# Reshaping a minibinder against a hemerythrin domain

The target was a hemerythrin HHE cation binding domain protein from Burkholderiales.

Target sequence: MDIERFKQQHVQILQIIHRMRQLAAAGVAENASGLAREIRLMKSKVALHLSIENDILYPRLEKQADAQVARLAREYQEEMKTLASGFGHFVERWGAESAVGGDPEGFRRDCNTVLKALHRRIQRENTEFYPQVEAL

Starting minibinder: QKEDDFDEEMFEALFRIAINLIQRLSDAAEKLEKNGGNEEFEEEFYNLIGALEELLEYFEEFEKWLV

A model of the two together, with the target as the first chain:
Amino acid sequence: MDIERFKQQHVQILQIIHRMRQLAAAGVAENASGLAREIRLMKSKVALHLSIENDILYPRLEKQADAQVARLAREYQEEMKTLASGFGHFVERWGAESAVGGDPEGFRRDCNTVLKALHRRIQRENTEFYPQVEAL
Amino acid sequence: QKEDDFDEEMFEALFRIAINLIQRLSDAAEKLEKNGGNEEFEEEFYNLIGALEELLEYFEEFEKWLV
Repeated sequence: MDIERFKQQHVQILQIIHRMRQLAAAGVAENASGLAREIRLMKSKVALHLSIENDILYPRLEKQADAQVARLAREYQEEMKTLASGFGHFVERWGAESAVGGDPEGFRRDCNTVLKALHRRIQRENTEFYPQVEAL
Repeated sequence: QKEDDFDEEMFEALFRIAINLIQRLSDAAEKLEKNGGNEEFEEEFYNLIGALEELLEYFEEFEKWLV
């Protein structure tokens, strides 16, 4: 299975994460409009990425991979449920400029948590999971 | 290449994802029509267009089988 498109989607999500970190560092209240816009873009990118992984990648690995890779895929799927739920709540709470501007400190805390979780997950997929998929 | 088999399961999954995305595009277009000039609804619509364009790139891997 060619995973280069999965990695390209990761690059796009990481670019959004980078821009959000820069906007927040420059000032959440001053950049509330830009932050909300990036959140809505990230919602679209993450949703597509998760749909393709959940509907194509993980089912294939559970059927075709050896027991060790299949177990790893199930572990990644379980962790994804928590991440996806947390991300979904984040988008619902902060996807509007007025929400971000109305509580900048709450936004900063939630944003830091969600972006760290997404970044960590992407790195684990790129460095640990995807190499094992490529070896098949 | 020895692995030239058409991946029907991947194609069907991509197609189902596309149908779902098109349904969401239809919903977003309806919101935009009812709320013309709303920048957030307009942006949502175009973000979904971008997602559809990205999804279509996954179908490019099947072009050699469809020609």

Every structure and outcome here was computed, and none was measured in an assay.

## The binder's second helix

The first step put leucine in place of Lys2, which had no lasting contact with the target, and glycine in place of Glu57, which formed a salt bridge and a backbone hydrogen bond with target Arg5. The design was predicted to bind more tightly and became the baseline. Gly57 kept the hydrogen bond, Leu2 made no contact, and the binder's Glu61 gained contacts with target Asp2, Ile3 and Glu4. That closer fit may have helped, though neither substitution was tested alone.

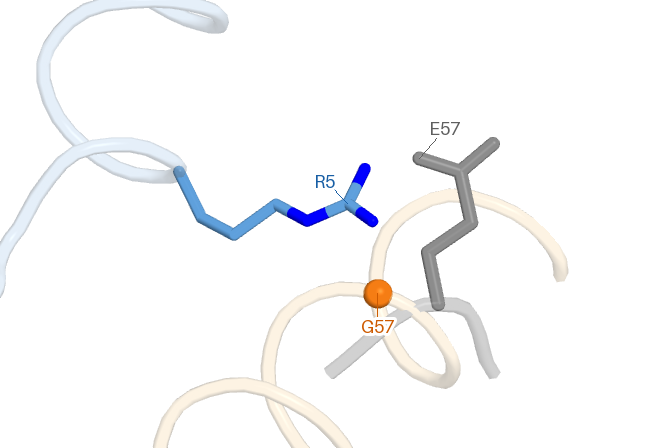
Glycine in place of Glu57 by target Arg5, with the old side chain gray, the new one orange and the target blue. Each close-up shows one of several predicted models, with close polar atoms joined by dashes; some don't hold up in repeat predictions, and the text doesn't count them.

Next came lysine in place of Glu39, then unengaged, and glutamine in place of Glu54, which met target Gln9, Gln12, Lys45 and Leu48. The design ranked about level, so the baseline stayed. Gln54 kept the hydrogen bonds to both glutamines but lost the salt bridge to Lys45, suggesting that bridge was dispensable.

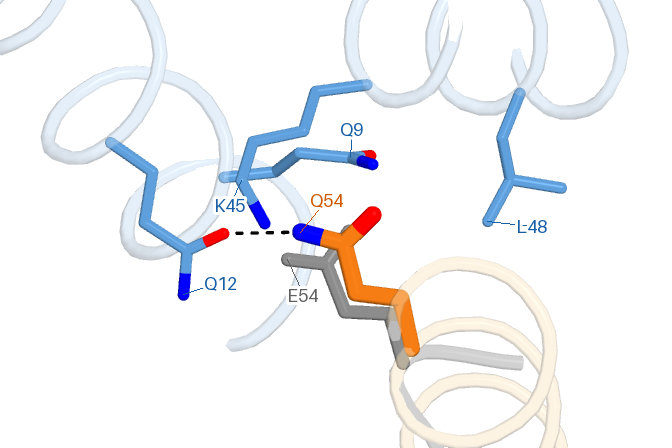
Glutamine in place of Glu54, with target Gln9, Gln12, Lys45 and Leu48.

Methionine then went in place of both Leu55, which grazed target Leu48 and Ile52, and Phe62, which lay against target Phe6, Ile52 and Ile56. Predicted binding hardly moved, and neither was kept. Met55 rested on Leu48 and Met62 covered the same patch as the ring, so a flexible nonpolar chain apparently served as well.

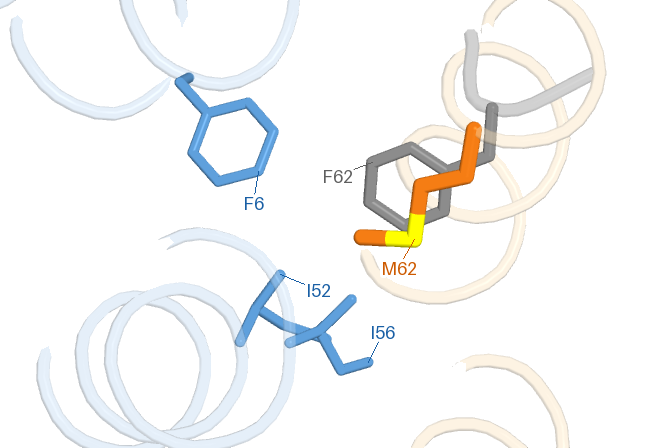
Methionine in place of Phe62, with target Phe6, Ile52 and Ile56.

Tyrosine in place of Glu60 removed a salt bridge to target Arg5. The substitution was computed to be neutral and was set aside. Tyr60 found no partner, implying that the bridge contributed little.

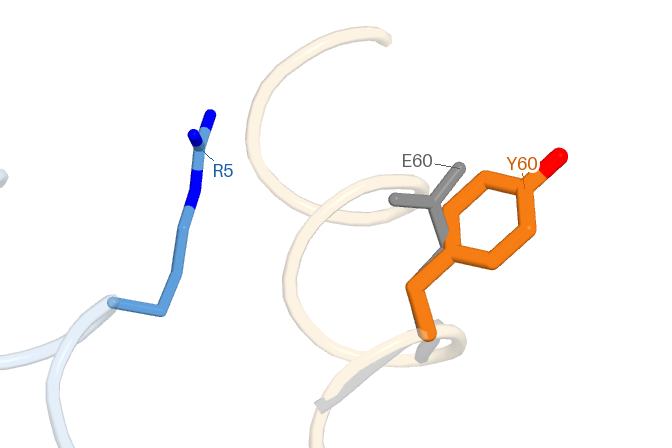
Tyrosine in place of Glu60, near target Arg5.

## Around the target's Arg37 and Arg40

Lysine in place of the unengaged Glu39 was then tried alone. It came out even in the prediction and was dropped. Lys39 also stayed clear of the target, which probably explains why reversing the charge mattered so little.

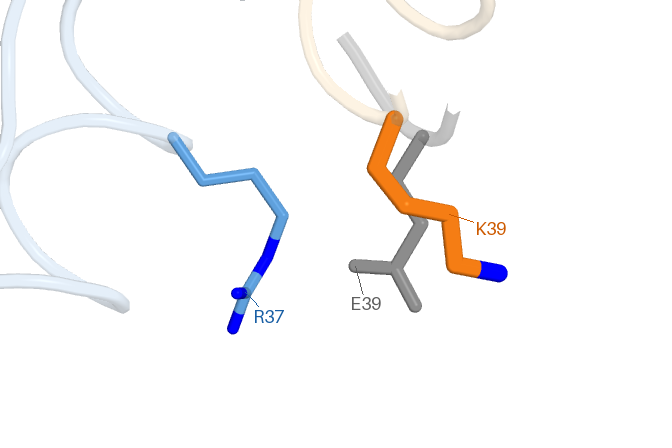
Lysine in place of Glu39, near target Arg37.

Aspartate in place of Glu43 shortened a side chain that formed salt bridges with target Arg37 and Arg40. This design ranked higher and became the baseline. Asp43 kept both bridges and nestled against Arg37, which the binder's Glu39 now paired with too. The shorter acid may have drawn this part of the helix closer, outweighing a lost bridge between binder Asp7 and target Arg60.

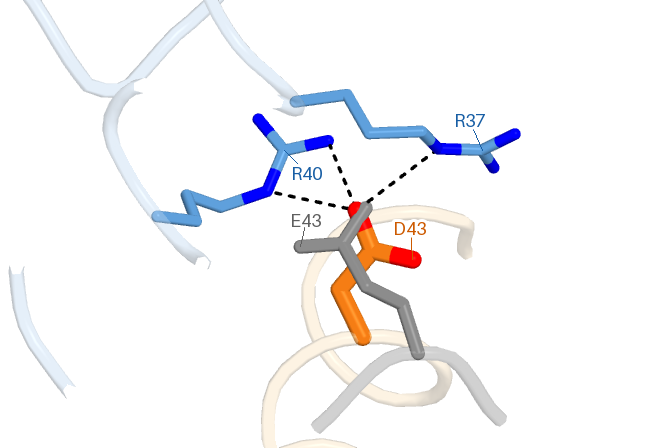
Aspartate in place of Glu43, with target Arg37 and Arg40.

## Facing the start of the target's chain

The following step placed histidine in place of Leu55, lightly touching target Leu48 and Ile52, and phenylalanine in place of Tyr58, which sat against target Arg5, Phe6, Gln9 and Ile52 and hydrogen-bonded to Gln9. The pair ranked alongside the baseline and was not adopted. His55 leaned on Leu48, while Phe58 kept the ring's contacts without the hydrogen bond, so the hydroxyl seemed expendable.

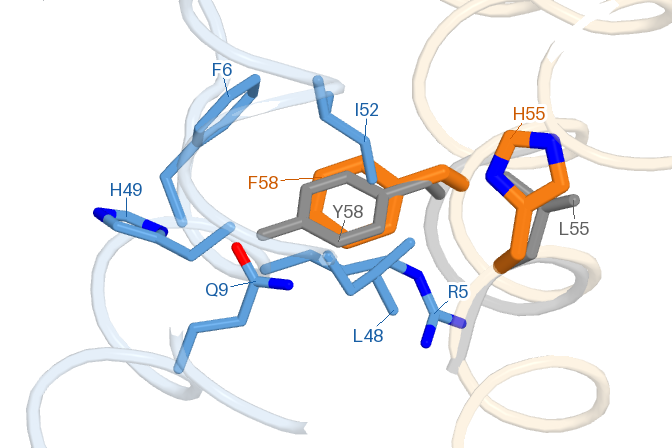
Phenylalanine in place of Tyr58 and histidine in place of Leu55, with target Arg5, Phe6, Gln9, Leu48 and Ile52.

Aspartate in place of Gly57, whose backbone bonded to target Arg5, came with tyrosine in place of Glu61, which ran along target Asp2 to Arg5, close to Asp2's like charge. Predicted binding was essentially unchanged, as was the baseline. Tyr61 removed the charge conflict and reached target Phe6. Asp57 paired with Arg5 as binder Glu60 let go, perhaps merely trading one bridge for another.

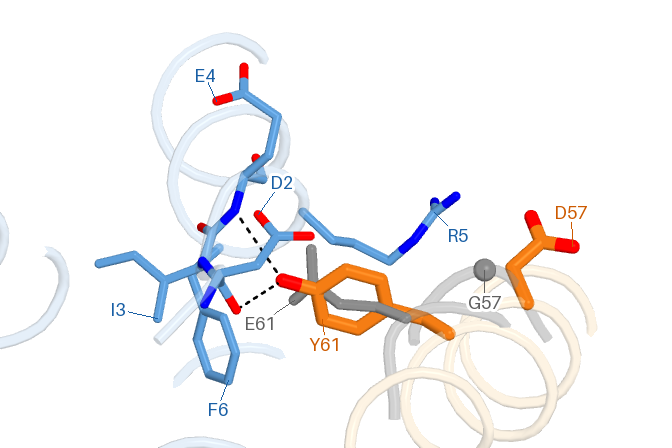
Tyrosine in place of Glu61 and aspartate in place of Gly57, with target Asp2 through Phe6.

Then came tyrosine in place of Glu54, which touched target Lys45 and Leu48, and lysine in place of Glu61, still lying along target Asp2 to Arg5. The prediction was a draw, and both were discarded. Lys61 lost its hold, while Tyr54 reached target Arg5, Gln8, Gln9 and Gln12. The gains and losses may have cancelled.

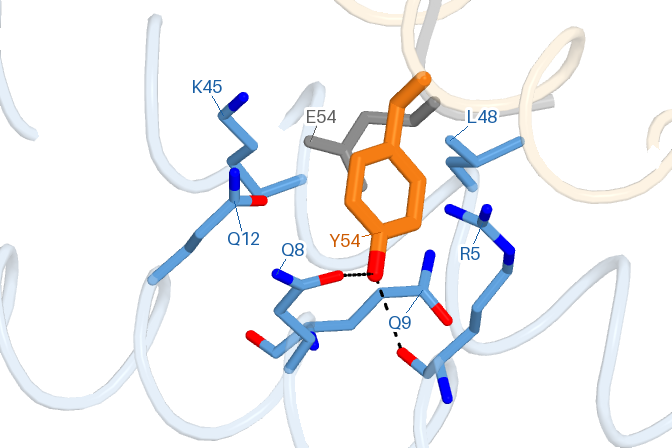
Tyrosine in place of Glu54, with target Arg5, Gln8, Gln9, Gln12, Lys45 and Leu48.

## Around the target's Ile52 and Ile56

Tryptophan in place of Met10 enlarged a first-helix residue resting on target Ile56. The design was predicted to bind more weakly and was rejected. Trp10 kept Ile56 and reached target Met1, but binder Glu61 lost its fit against target Asp2 and Ile3. The bulky ring may have nudged the partners out of alignment.

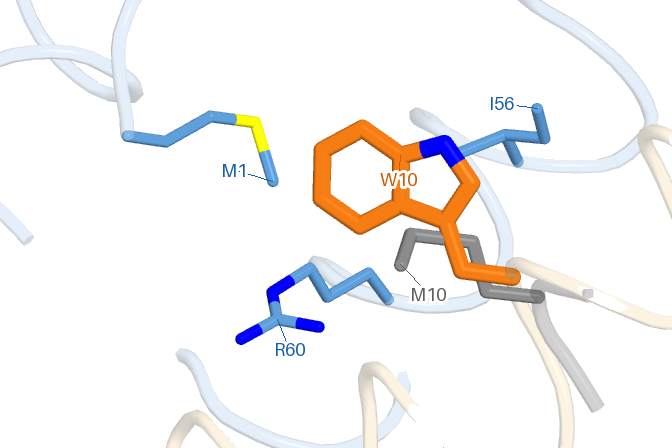
Tryptophan in place of Met10, with target Met1, Ile56 and Arg60.

Another step combined aspartate in place of Tyr58, set against target Arg5, Phe6, Gln9 and Ile52, with phenylalanine in place of Trp65, which touched target Met1, Phe6 and Arg60 and bonded to Asp2's backbone. It came out far behind in the prediction and was abandoned. Asp58 held only Arg5, now through a salt bridge, and Phe65 lost contact altogether. Uncovering the nonpolar surface around target Phe6 was the likely cost, though the blame cannot be divided.

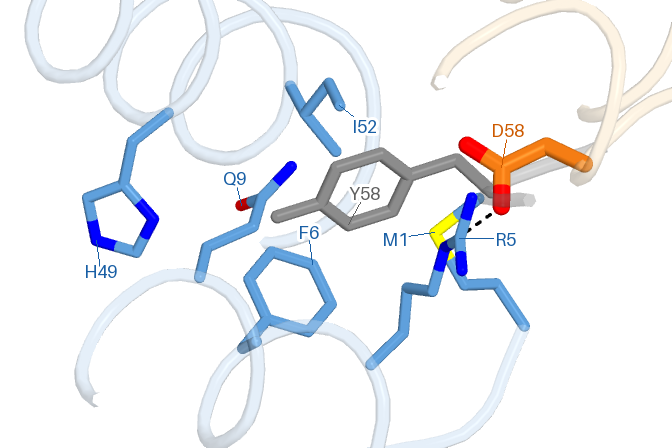
Aspartate in place of Tyr58, with target Arg5, Phe6, Gln9 and Ile52.

## Along the sides of the interface

Isoleucine in place of Glu40, which leaned on target Arg40, was paired with glycine in place of Ala51, which brushed target Ser44 and Leu48. The design ranked about the same and went no further. Ile40 still met Arg40 and Gly51 still skimmed Leu48, suggesting that neither site was demanding.

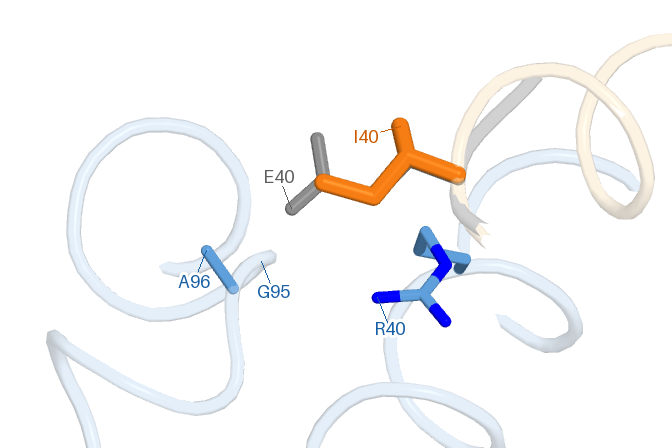
Isoleucine in place of Glu40, with target Arg40, Gly95 and Ala96.

Glutamate in place of the binder's Phe6, which lay on target Arg60 and Gln64, came with phenylalanine in place of Tyr58, still against target Arg5, Phe6, Gln9 and Ile52. The combination was computed to be favorable and became the baseline. Glu6 touched target Lys63 and hydrogen-bonded to Gln64, binder Asp7 and Met10 engaged target Arg60, and Phe58 kept the ring's contacts. An acid plausibly suited this positively charged edge, but neither substitution was isolated.

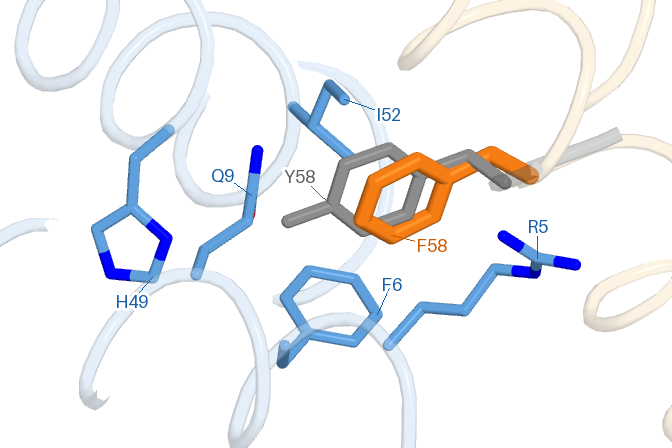
Phenylalanine in place of Tyr58, with target Arg5, Phe6, Gln9 and Ile52.

Glutamine in place of Glu9 took the charge from a salt bridge with target Lys63. Predicted binding held steady, and Glu9 stayed. Gln9 hydrogen-bonded to the same lysine, apparently an adequate replacement.

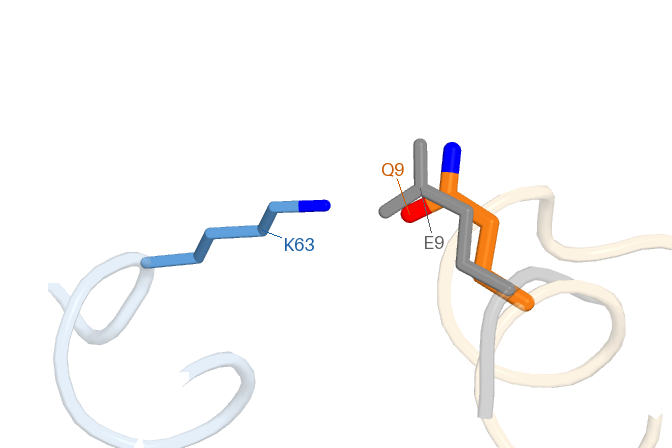
Glutamine in place of Glu9, with target Lys63.

Tryptophan in place of Ala13, next to target Asp55 and Ile56, was tested with methionine in place of Ile17, next to target Ser51 and Ile52. The result tied with the baseline in the prediction and was not kept. Trp13 spread across all those residues and hydrogen-bonded to Asp55, while Met17 only grazed Ser51, so the ring may simply have taken over its neighbor's surface.

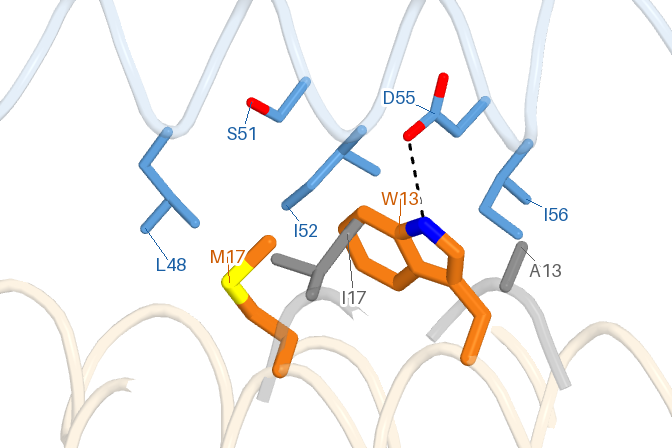
Tryptophan in place of Ala13 and methionine in place of Ile17, with target Ser51, Ile52, Asp55 and Ile56.

Asparagine in place of Ala51, loosely against target Ser44 and Leu48, accompanied histidine in place of Lys64, which formed a salt bridge with target Asp2. The design ranked neither higher nor lower and was left behind. Asn51 hydrogen-bonded to target Ser44 and Lys45, but His64 lost the bridge and binder Asn47 gave up hydrogen bonds, possibly offsetting the gain.

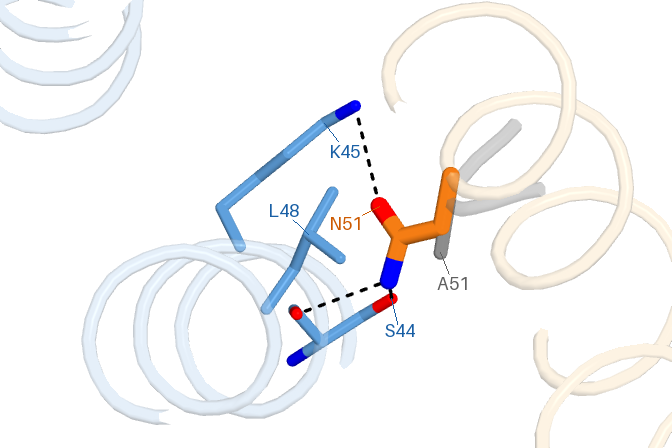
Asparagine in place of Ala51, with target Ser44, Lys45 and Leu48.

## Beside the target's arginines

Glutamate in place of Met10 changed a residue now touching target Ile56 and Arg60. The substitution was computed to be unfavorable, so methionine remained. Glu10 paired with Arg60, but binder Asp7 lost its own bridge there, and binder Glu6 lost its fit against target Lys63 and Gln64. A charge against nonpolar Ile56 probably cost more than the swapped bridge returned.

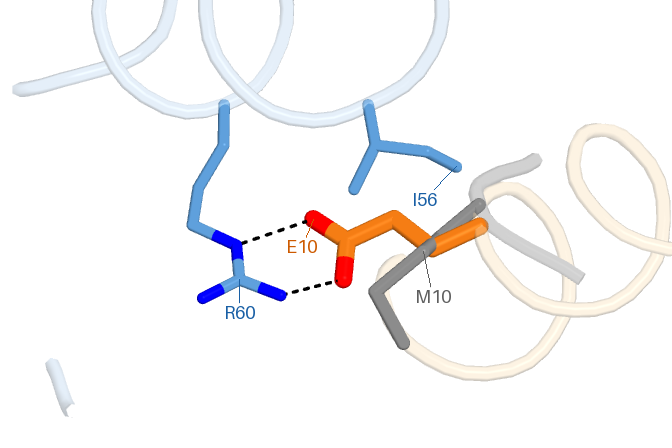
Glutamate in place of Met10, with target Ile56 and Arg60.

Glutamine in place of Glu39 neutralized a residue that by now formed salt bridges with target Arg37 and Arg40. The prediction showed no real change, and the baseline stood. Gln39 still rested on Arg37, and binder Asp43 presumably supplied enough negative charge.

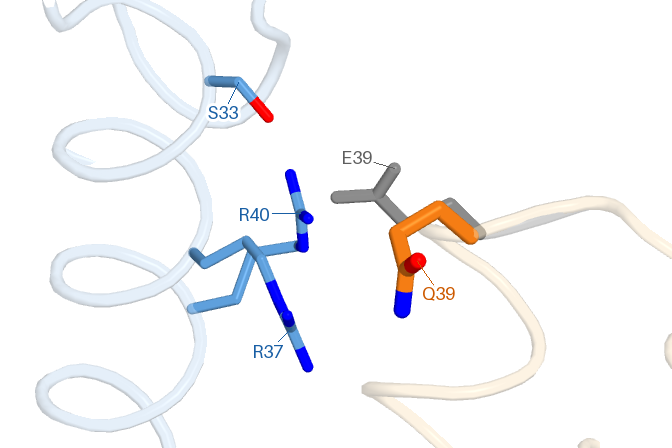
Glutamine in place of Glu39, with target Ser33, Arg37 and Arg40.

## What the target wants

The best design carried Leu2, Glu6, Asp43, Gly57 and Phe58, and was predicted to bind far more tightly than the start, with a confidently modelled interface.

Final sequence: QLEDDEDEEMFEALFRIAINLIQRLSDAAEKLEKNGGNEEFEDEFYNLIGALEELLGFFEEFEKWLV

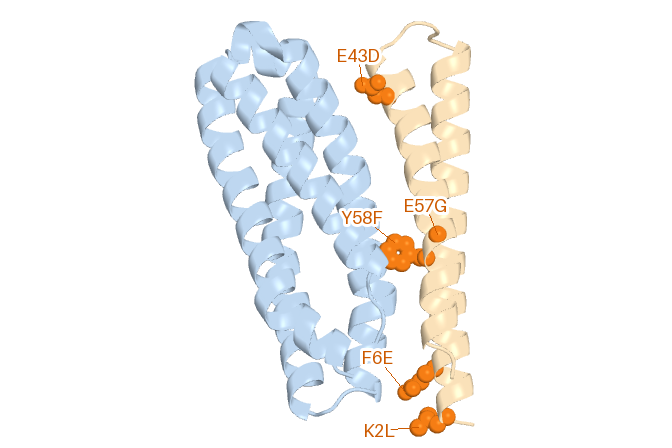
The final complex, with the target pale blue, the binder pale orange and the side chains that differ from the start as orange spheres.

The predictions favored nonpolar cover over target Phe6, Ile52 and Ile56. On the binder, that meant a flexible, medium-sized methionine at position 10, an aromatic ring at 58, phenylalanine or methionine at 62, and tryptophan at 65. They disfavored bulk or negative charge at 10, and especially the joint loss of Tyr58 and Trp65.

Around that core, they favored a short acid at binder position 43, facing target Arg37 and Arg40. Glu6 near target Lys63 and Gln64, and Gly57 beside target Arg5, belonged to favorable pairs, so their individual value remained uncertain. Salt bridges from binder positions 9, 39, 54 and 60 appeared optional, and the predictions gave no reason to trade nonpolar cover for another one.